# Mutations in a minibinder against a fasciclin domain-containing protein

The target was a fasciclin domain-containing protein from *Streptosporangium roseum*, possibly a single domain of it.

Target sequence: GNGTPTGNGTPTTVPPGDTESQPRGSEPFGPACSALSNTGNGSFAVMAKEPLASAISSNPNLTSMRTAISRAQMTDRLNTARDVTLFVPVNDAFEKIPADQLGQIFADRDRVIPIVSYHVAKGRHSPSSLSDAVLPTLQGGELTVKRSGDTYTVNEAKVLCGNIQTANATVYFIDTVLEPK

Starting binder sequence: MTLFEIMQNFFKEFIENAPKMTKKEQSDQLDVLDTFYKLLKKGITEEEKKIVRKTIKDLRKYYLG

In silico complex, binder last:
Amino acid sequence: GNGTPTGNGTPTTVPPGDTESQPRGSEPFGPACSALSNTGNGSFAVMAKEPLASAISSNPNLTSMRTAISRAQMTDRLNTARDVTLFVPVNDAFEKIPADQLGQIFADRDRVIPIVSYHVAKGRHSPSSLSDAVLPTLQGGELTVKRSGDTYTVNEAKVLCGNIQTANATVYFIDTVLEPK
Amino acid sequence: MTLFEIMQNFFKEFIENAPKMTKKEQSDQLDVLDTFYKLLKKGITEEEKKIVRKTIKDLRKYYLG
């Protein structure tokens, strides 16, 4: 190929015409990524080196989900899982649930385990594989993912920042806690 | 069960299990208790909030020094 693909990922010794871009499927995307990445221990770069539940624990925007995972006693399962995608409600998503309801859920592991499990989709999904997809979950039910332009929804939840890597899984931050049917 | 009673049960579970935990595990679980409080606090009274916050502080001091 001729043409002018100058600087667009072509190999070589030429001066860079742009930054070395990662493939589109390897970058976080979404309207809130800068607000949801922390500096230091909770950053997306640090999360990429950690197993899934440990990565969730290091990001201060995800302390509510960390608590749910801990209550469900699923930390080790998620840290050793292979080929999963986790849809992680941010802290504000949990705040939409009335405190009385949330307390009753957390008090009962038989209620919290299915909820956490429903957030775990089987398979490691890039944005391209999530366009209008139906994903089986560890809970047994399915998630419906729809794409409209650059906006992704999972059931009724909006993806705030997606395609965040951890050592063993891909993470999508969402604005609403997913509830099994 | 009230939210205050639920928090008290979380404290009881922590205390019962803490001797089996490493220092790192204890620290992680105390962070979990703090998050429970933050999630549930709007559903408990101001007096109950004071009790819960003091309990978490005392547990941190006892176990983590």

All structures and binding effects described here were computed, and none was measured.

## Helix 2 and the binder's N-terminus

Design 1, with T35->I/L39->I in helix 2, was a poorer predicted binder than the starting sequence. Binder T35 had rested against target T63 and T67, whereas isoleucine touched T63 and R66. I39 kept the leucine's target partners, S64, L102 and F106, but neighbouring binder L40 lost target L102. The shape of the helix face may have fitted less well, although neither mutation was tested alone.

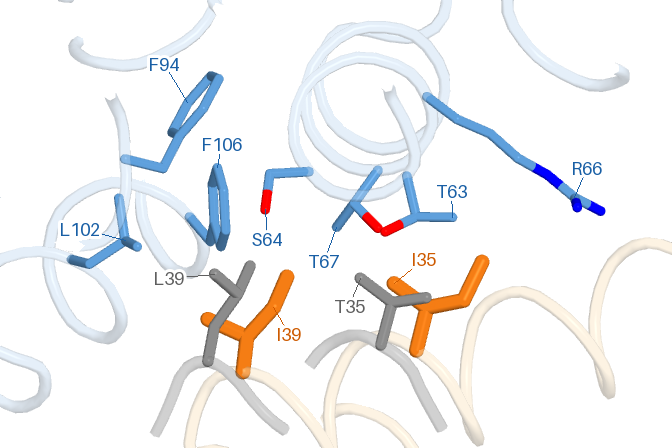
T35->I/L39->I near target T63, R66, T67, L102 and F106, with old side chains in gray, new ones in orange and target residues in blue. Each close-up shows one of several predicted models, with close polar atoms joined by dashes; the description keeps to bonds found in a majority of the models.

Design 2 applied L3->D/L39->I to the starting sequence, and predicted binding was greatly reduced. Binder L3, in helix 1, had lain against target A99 and D100. The variant could not be placed reliably on the target, so its contacts were unknown. An aspartate beside target D100 could have been repelled, but the change at position 39 may also have contributed.

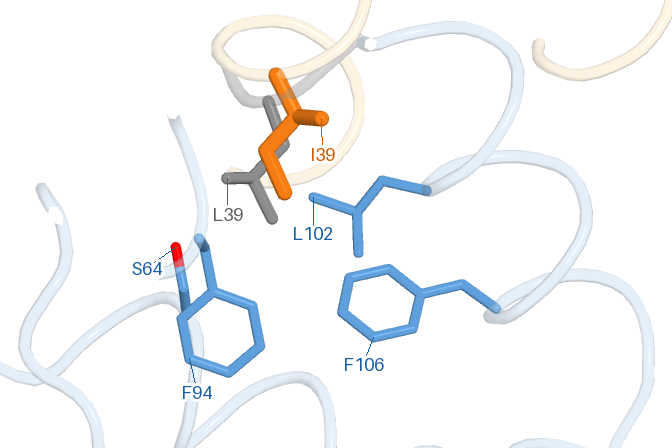
L39->I with target S64, F94, L102 and F106.

In design 3, M1->W/L3->Y brought a large predicted loss. Binder M1, in the N-terminal loop, had made a backbone hydrogen bond to target Q104, close to where L3 met target A99 and D100. The model again gave no dependable arrangement of the complex. The aromatic rings may have been too bulky for this edge, though no contacts were available to confirm it.

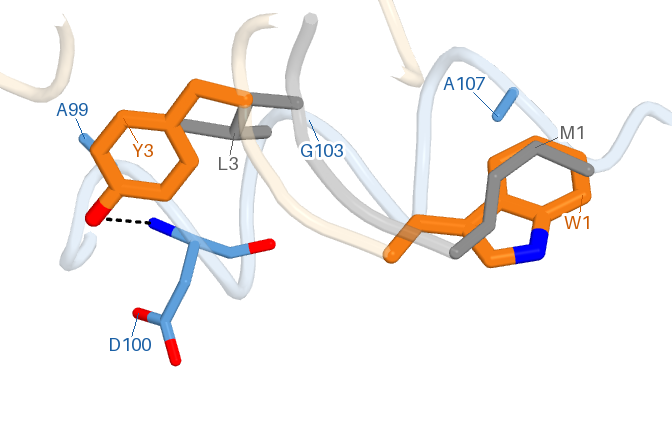
M1->W/L3->Y with target A99, D100, G103 and A107.

## The side facing target R71

Design 4 carried E13->L in helix 1 and was expected to be a much weaker binder than the starting sequence. The glutamate had formed salt bridges with target R71 and R109, while leucine found no lasting partner. Binder F10 also lost its contact with R71. These arginines appeared to call for an acidic neighbour, a role that a hydrocarbon side chain could not fill.

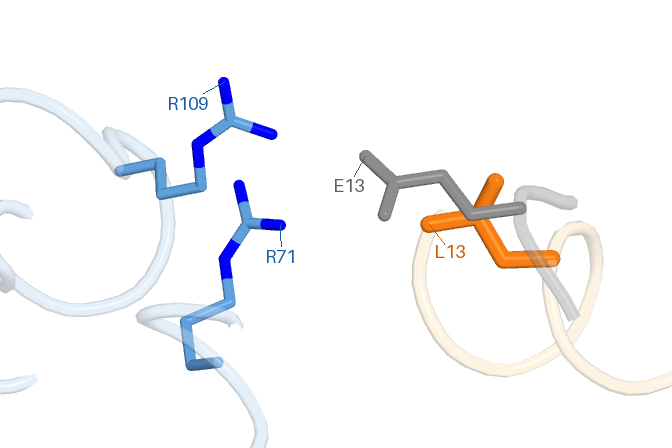
E13->L with target R71 and R109.

The L3->S/F36->Y pair of design 5 was predicted to diminish binding sharply. The small, polar serine only grazed target A99 and D100. In helix 2, tyrosine retained the phenylalanine's contacts with target T67 and F106 but not with R71. Binder M1 and I6 both lost target Q104, and binder L39 lost target S64. The interface thus loosened along both helices, and the effect could not be assigned to either mutation.

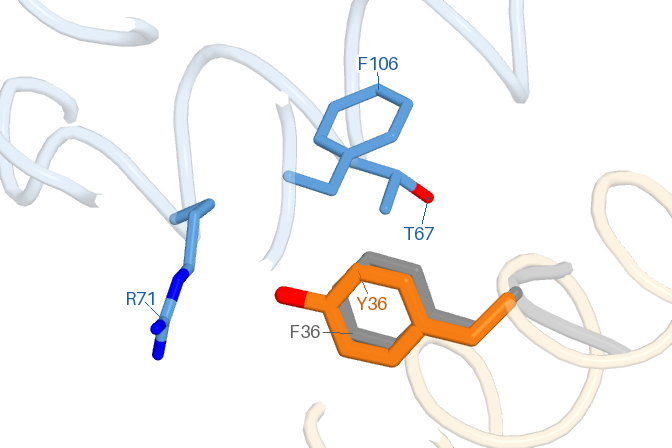
F36->Y with target T67, R71 and F106.

## The end of helix 2 and the adjoining loop

Design 6, N17->E/L40->F, was a better predicted binder than the starting sequence and became the best design so far. Position 17, in helix 1, made no persistent target contact as either residue. In helix 2, F40 kept the leucine's contacts with target L102 and G103 and also reached F106. The gain came even though binder E13 lost its salt bridge to target R109, binder T35 lost target T63, and binder L39 lost target S64. The larger ring plausibly covered the hydrophobic patch more fully, but a longer-range charge effect from E17 could not be excluded.

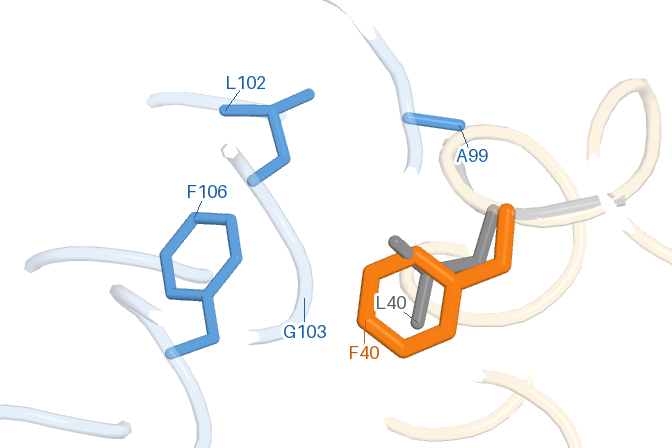
L40->F with target A99, L102, G103 and F106.

Design 7 added K42->R/G43->F in the loop after helix 2, and predicted binding fell far below that of design 6. Neither lysine nor arginine at position 42 engaged the target consistently. F43 rested on target A99, which glycine had only brushed, while binder M1 lost its hydrogen bond to target Q104. The loop may have needed glycine's backbone freedom, but the contacts alone did not explain so large a loss.

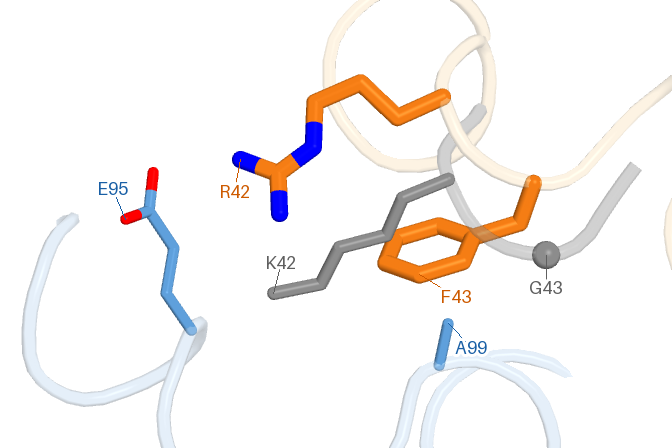
K42->R/G43->F with target E95 and A99.

## The surface around target F106

With F36->E, design 8 gave a predicted gain over design 6 and replaced it as the best design so far. The helix 2 glutamate still lay against target T67 and F106, and it formed a salt bridge with R71 where phenylalanine had simply packed. Binder V32 gained target T67, and binder T35 regained target T63. Glutamate probably suited this boundary because its methylene groups could cover nonpolar surface while its carboxylate paired with the arginine.

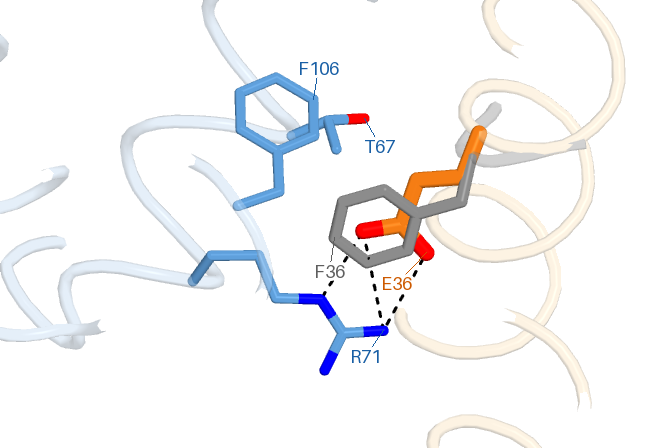
F36->E with target T67, R71 and F106.

Predicted binding was reduced when design 9 introduced F40->I into design 8. The ring had spanned target L102, G103 and F106, whereas isoleucine only skimmed A99 and G103. Binder I6 also lost target G103. A shorter, β-branched side chain seemed unable to reach across the patch, which supported a role for F40 in the earlier gain.

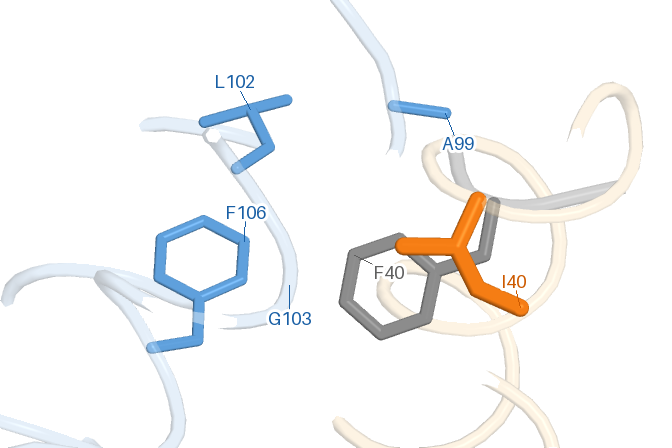
F40->I with target A99, L102, G103 and F106.

## Helix 1 and its neighbours on helix 2

Design 10, bearing L3->K, was a far poorer predicted binder than design 8. Lysine touched target D100 without forming a salt bridge and gave up the leucine's contact with A99. Binder I6 lost target A107 as well. Nonpolar packing appeared to matter more here than an opposite charge near D100, a reading consistent with the earlier aspartate and serine variants.

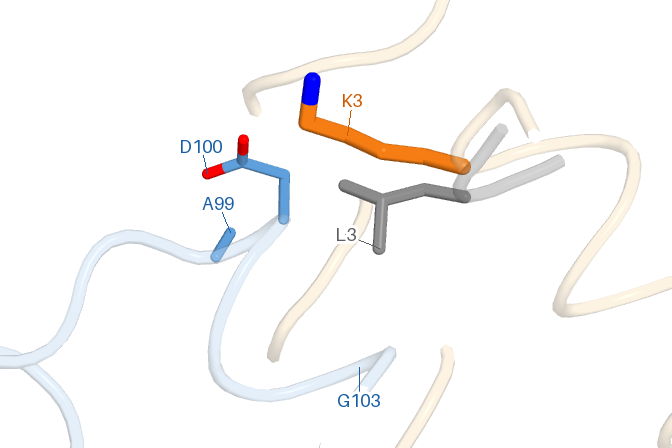
L3->K with target A99, D100 and G103.

In design 11, L3->F/L39->F was predicted to diminish binding severely relative to design 8. The leucines had met target A99 and D100 from helix 1, and target L102 and F106 from helix 2. No trustworthy binding geometry emerged for the variant. As with tyrosine at position 3, crowding was a possible cause, which suggested that hydrophobicity without the appropriate shape was insufficient.

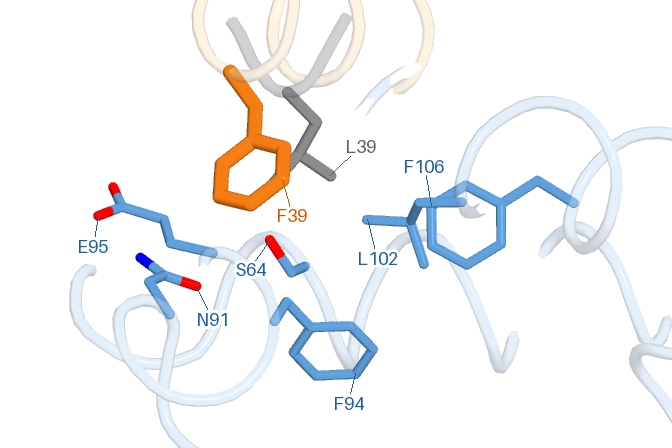
L39->F with target S64, N91, F94, E95, L102 and F106.

Design 12 made the helix 1 mutation F10->D, with a large predicted loss against design 8. Phenylalanine had covered target R71, F106 and A107. Aspartate kept only R71, with which it formed a salt bridge. Meanwhile binder E13 lost its own bridge to R71, binder I6 lost target Q104, and binder E36 lost target F106. Unlike the acid at position 36, this one apparently displaced an existing ion pair while sacrificing central hydrophobic packing.

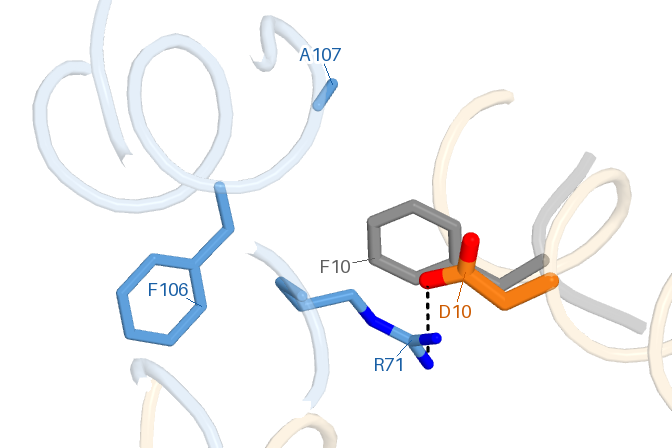
F10->D with target R71, F106 and A107.

Design 13 combined I6->T/L39->K and was expected to be a much weaker binder than design 8. Binder I6 had sat against target G103, Q104 and A107, and binder L39 against target L102 and F106. The variant's position on the target was too uncertain to assign contacts. Making both helices more polar at these sites probably undermined the nonpolar core of the interface.

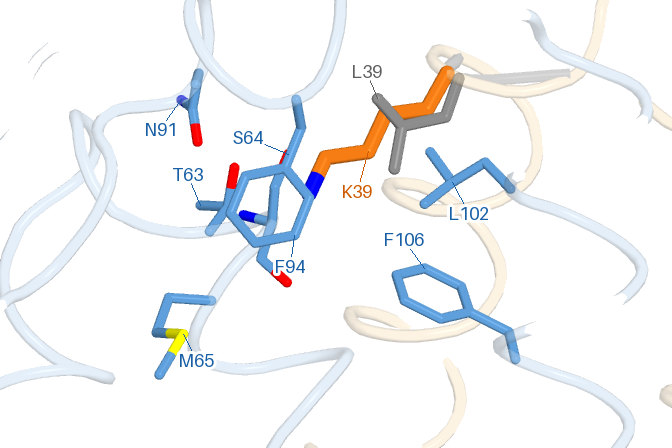
L39->K, with the variant laid onto the earlier design's pose, near target S64, F94, L102 and F106.

## Positions flanking target R71 and F106

The helix 2 mutations E36->L/F40->L made design 14 a poorer predicted binder than design 8. L36 preserved the contacts with target T67 and F106 but could not bridge to R71. L40 touched target A99, L102 and G103 yet fell short of F106. Binder L39 regained target S64, while binder V32 lost target T67. The result fitted a preference for an acid at 36 and a ring at 40, without separating their contributions.

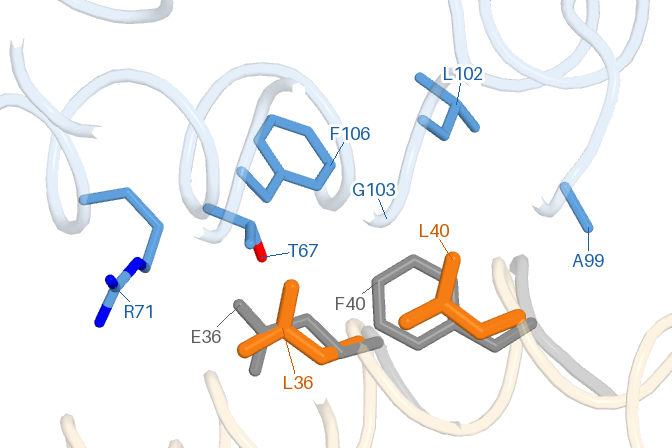
E36->L/F40->L with target T67, R71, A99, L102, G103 and F106.

For design 15, F10->Y/D31->Y, predicted binding was reduced relative to design 8. Y10 stayed against target R71 but exchanged packing with F106 and A107 for hydrogen bonds to their backbone. In helix 2, Y31 lay against target T63 and R66, where aspartate had only just reached R66. Binder E13 lost its bridge to target R71, and binder E36 lost target F106. The new contacts seemingly failed to offset the lost ones, although neither mutation was isolated.

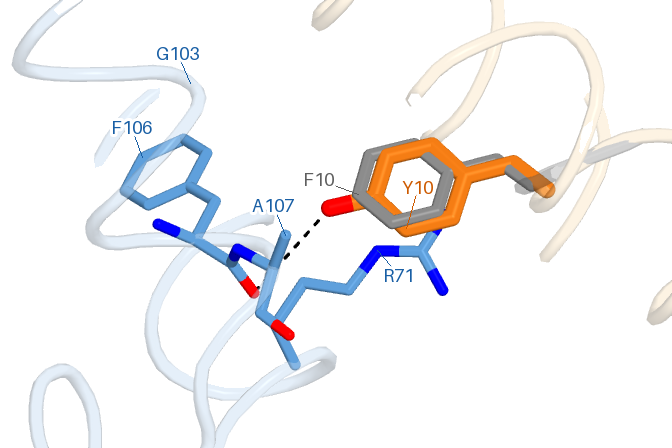
F10->Y with target R71, G103, F106 and A107.

## The resulting interface

Design 8, carrying N17->E/F36->E/L40->F, was the best overall. It was a far better predicted binder than the starting sequence, and its interface was modelled with confidence.

Final binder sequence: MTLFEIMQNFFKEFIEEAPKMTKKEQSDQLDVLDTEYKLFKKGITEEEKKIVRKTIKDLRKYYLG

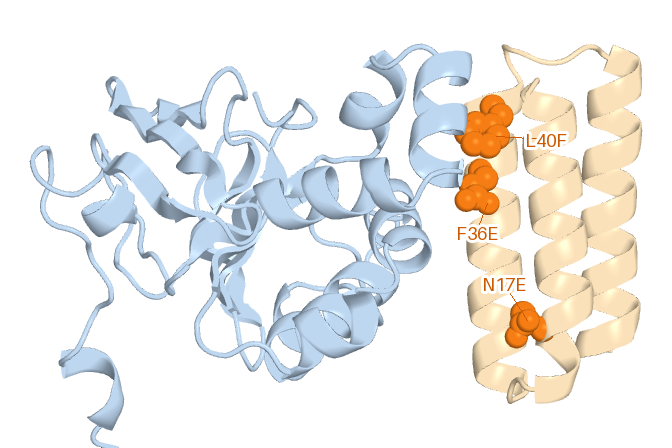
The final complex, with the target in pale blue, the binder in pale orange and side chains that differ from the start as orange spheres.

The predictions favoured nonpolar coverage of the target helix running from A99 to A107. Binder L3, I6 and L39 supplied aliphatic side chains, while F10 and F40 supplied rings that reached target F106. Beside this core, acidic binder residues at 13 and 36 paired with target R71. Further support came from the backbone of binder M1 at target Q104, binder Q29 at target S70, binder V32 at target T67, and binder T35 at target T63 and R66.

The predictions disfavoured lysine at binder position 3, aspartate at 10, leucine at 13 and isoleucine at 40. Less certainly, because the mutations came in pairs, they argued against other replacements for L3, any tested replacement for I6 or L39, tyrosine at 10, and a bulky residue at loop position 43. Added charge was favoured where it met target R71 while leaving the hydrophobic packing intact.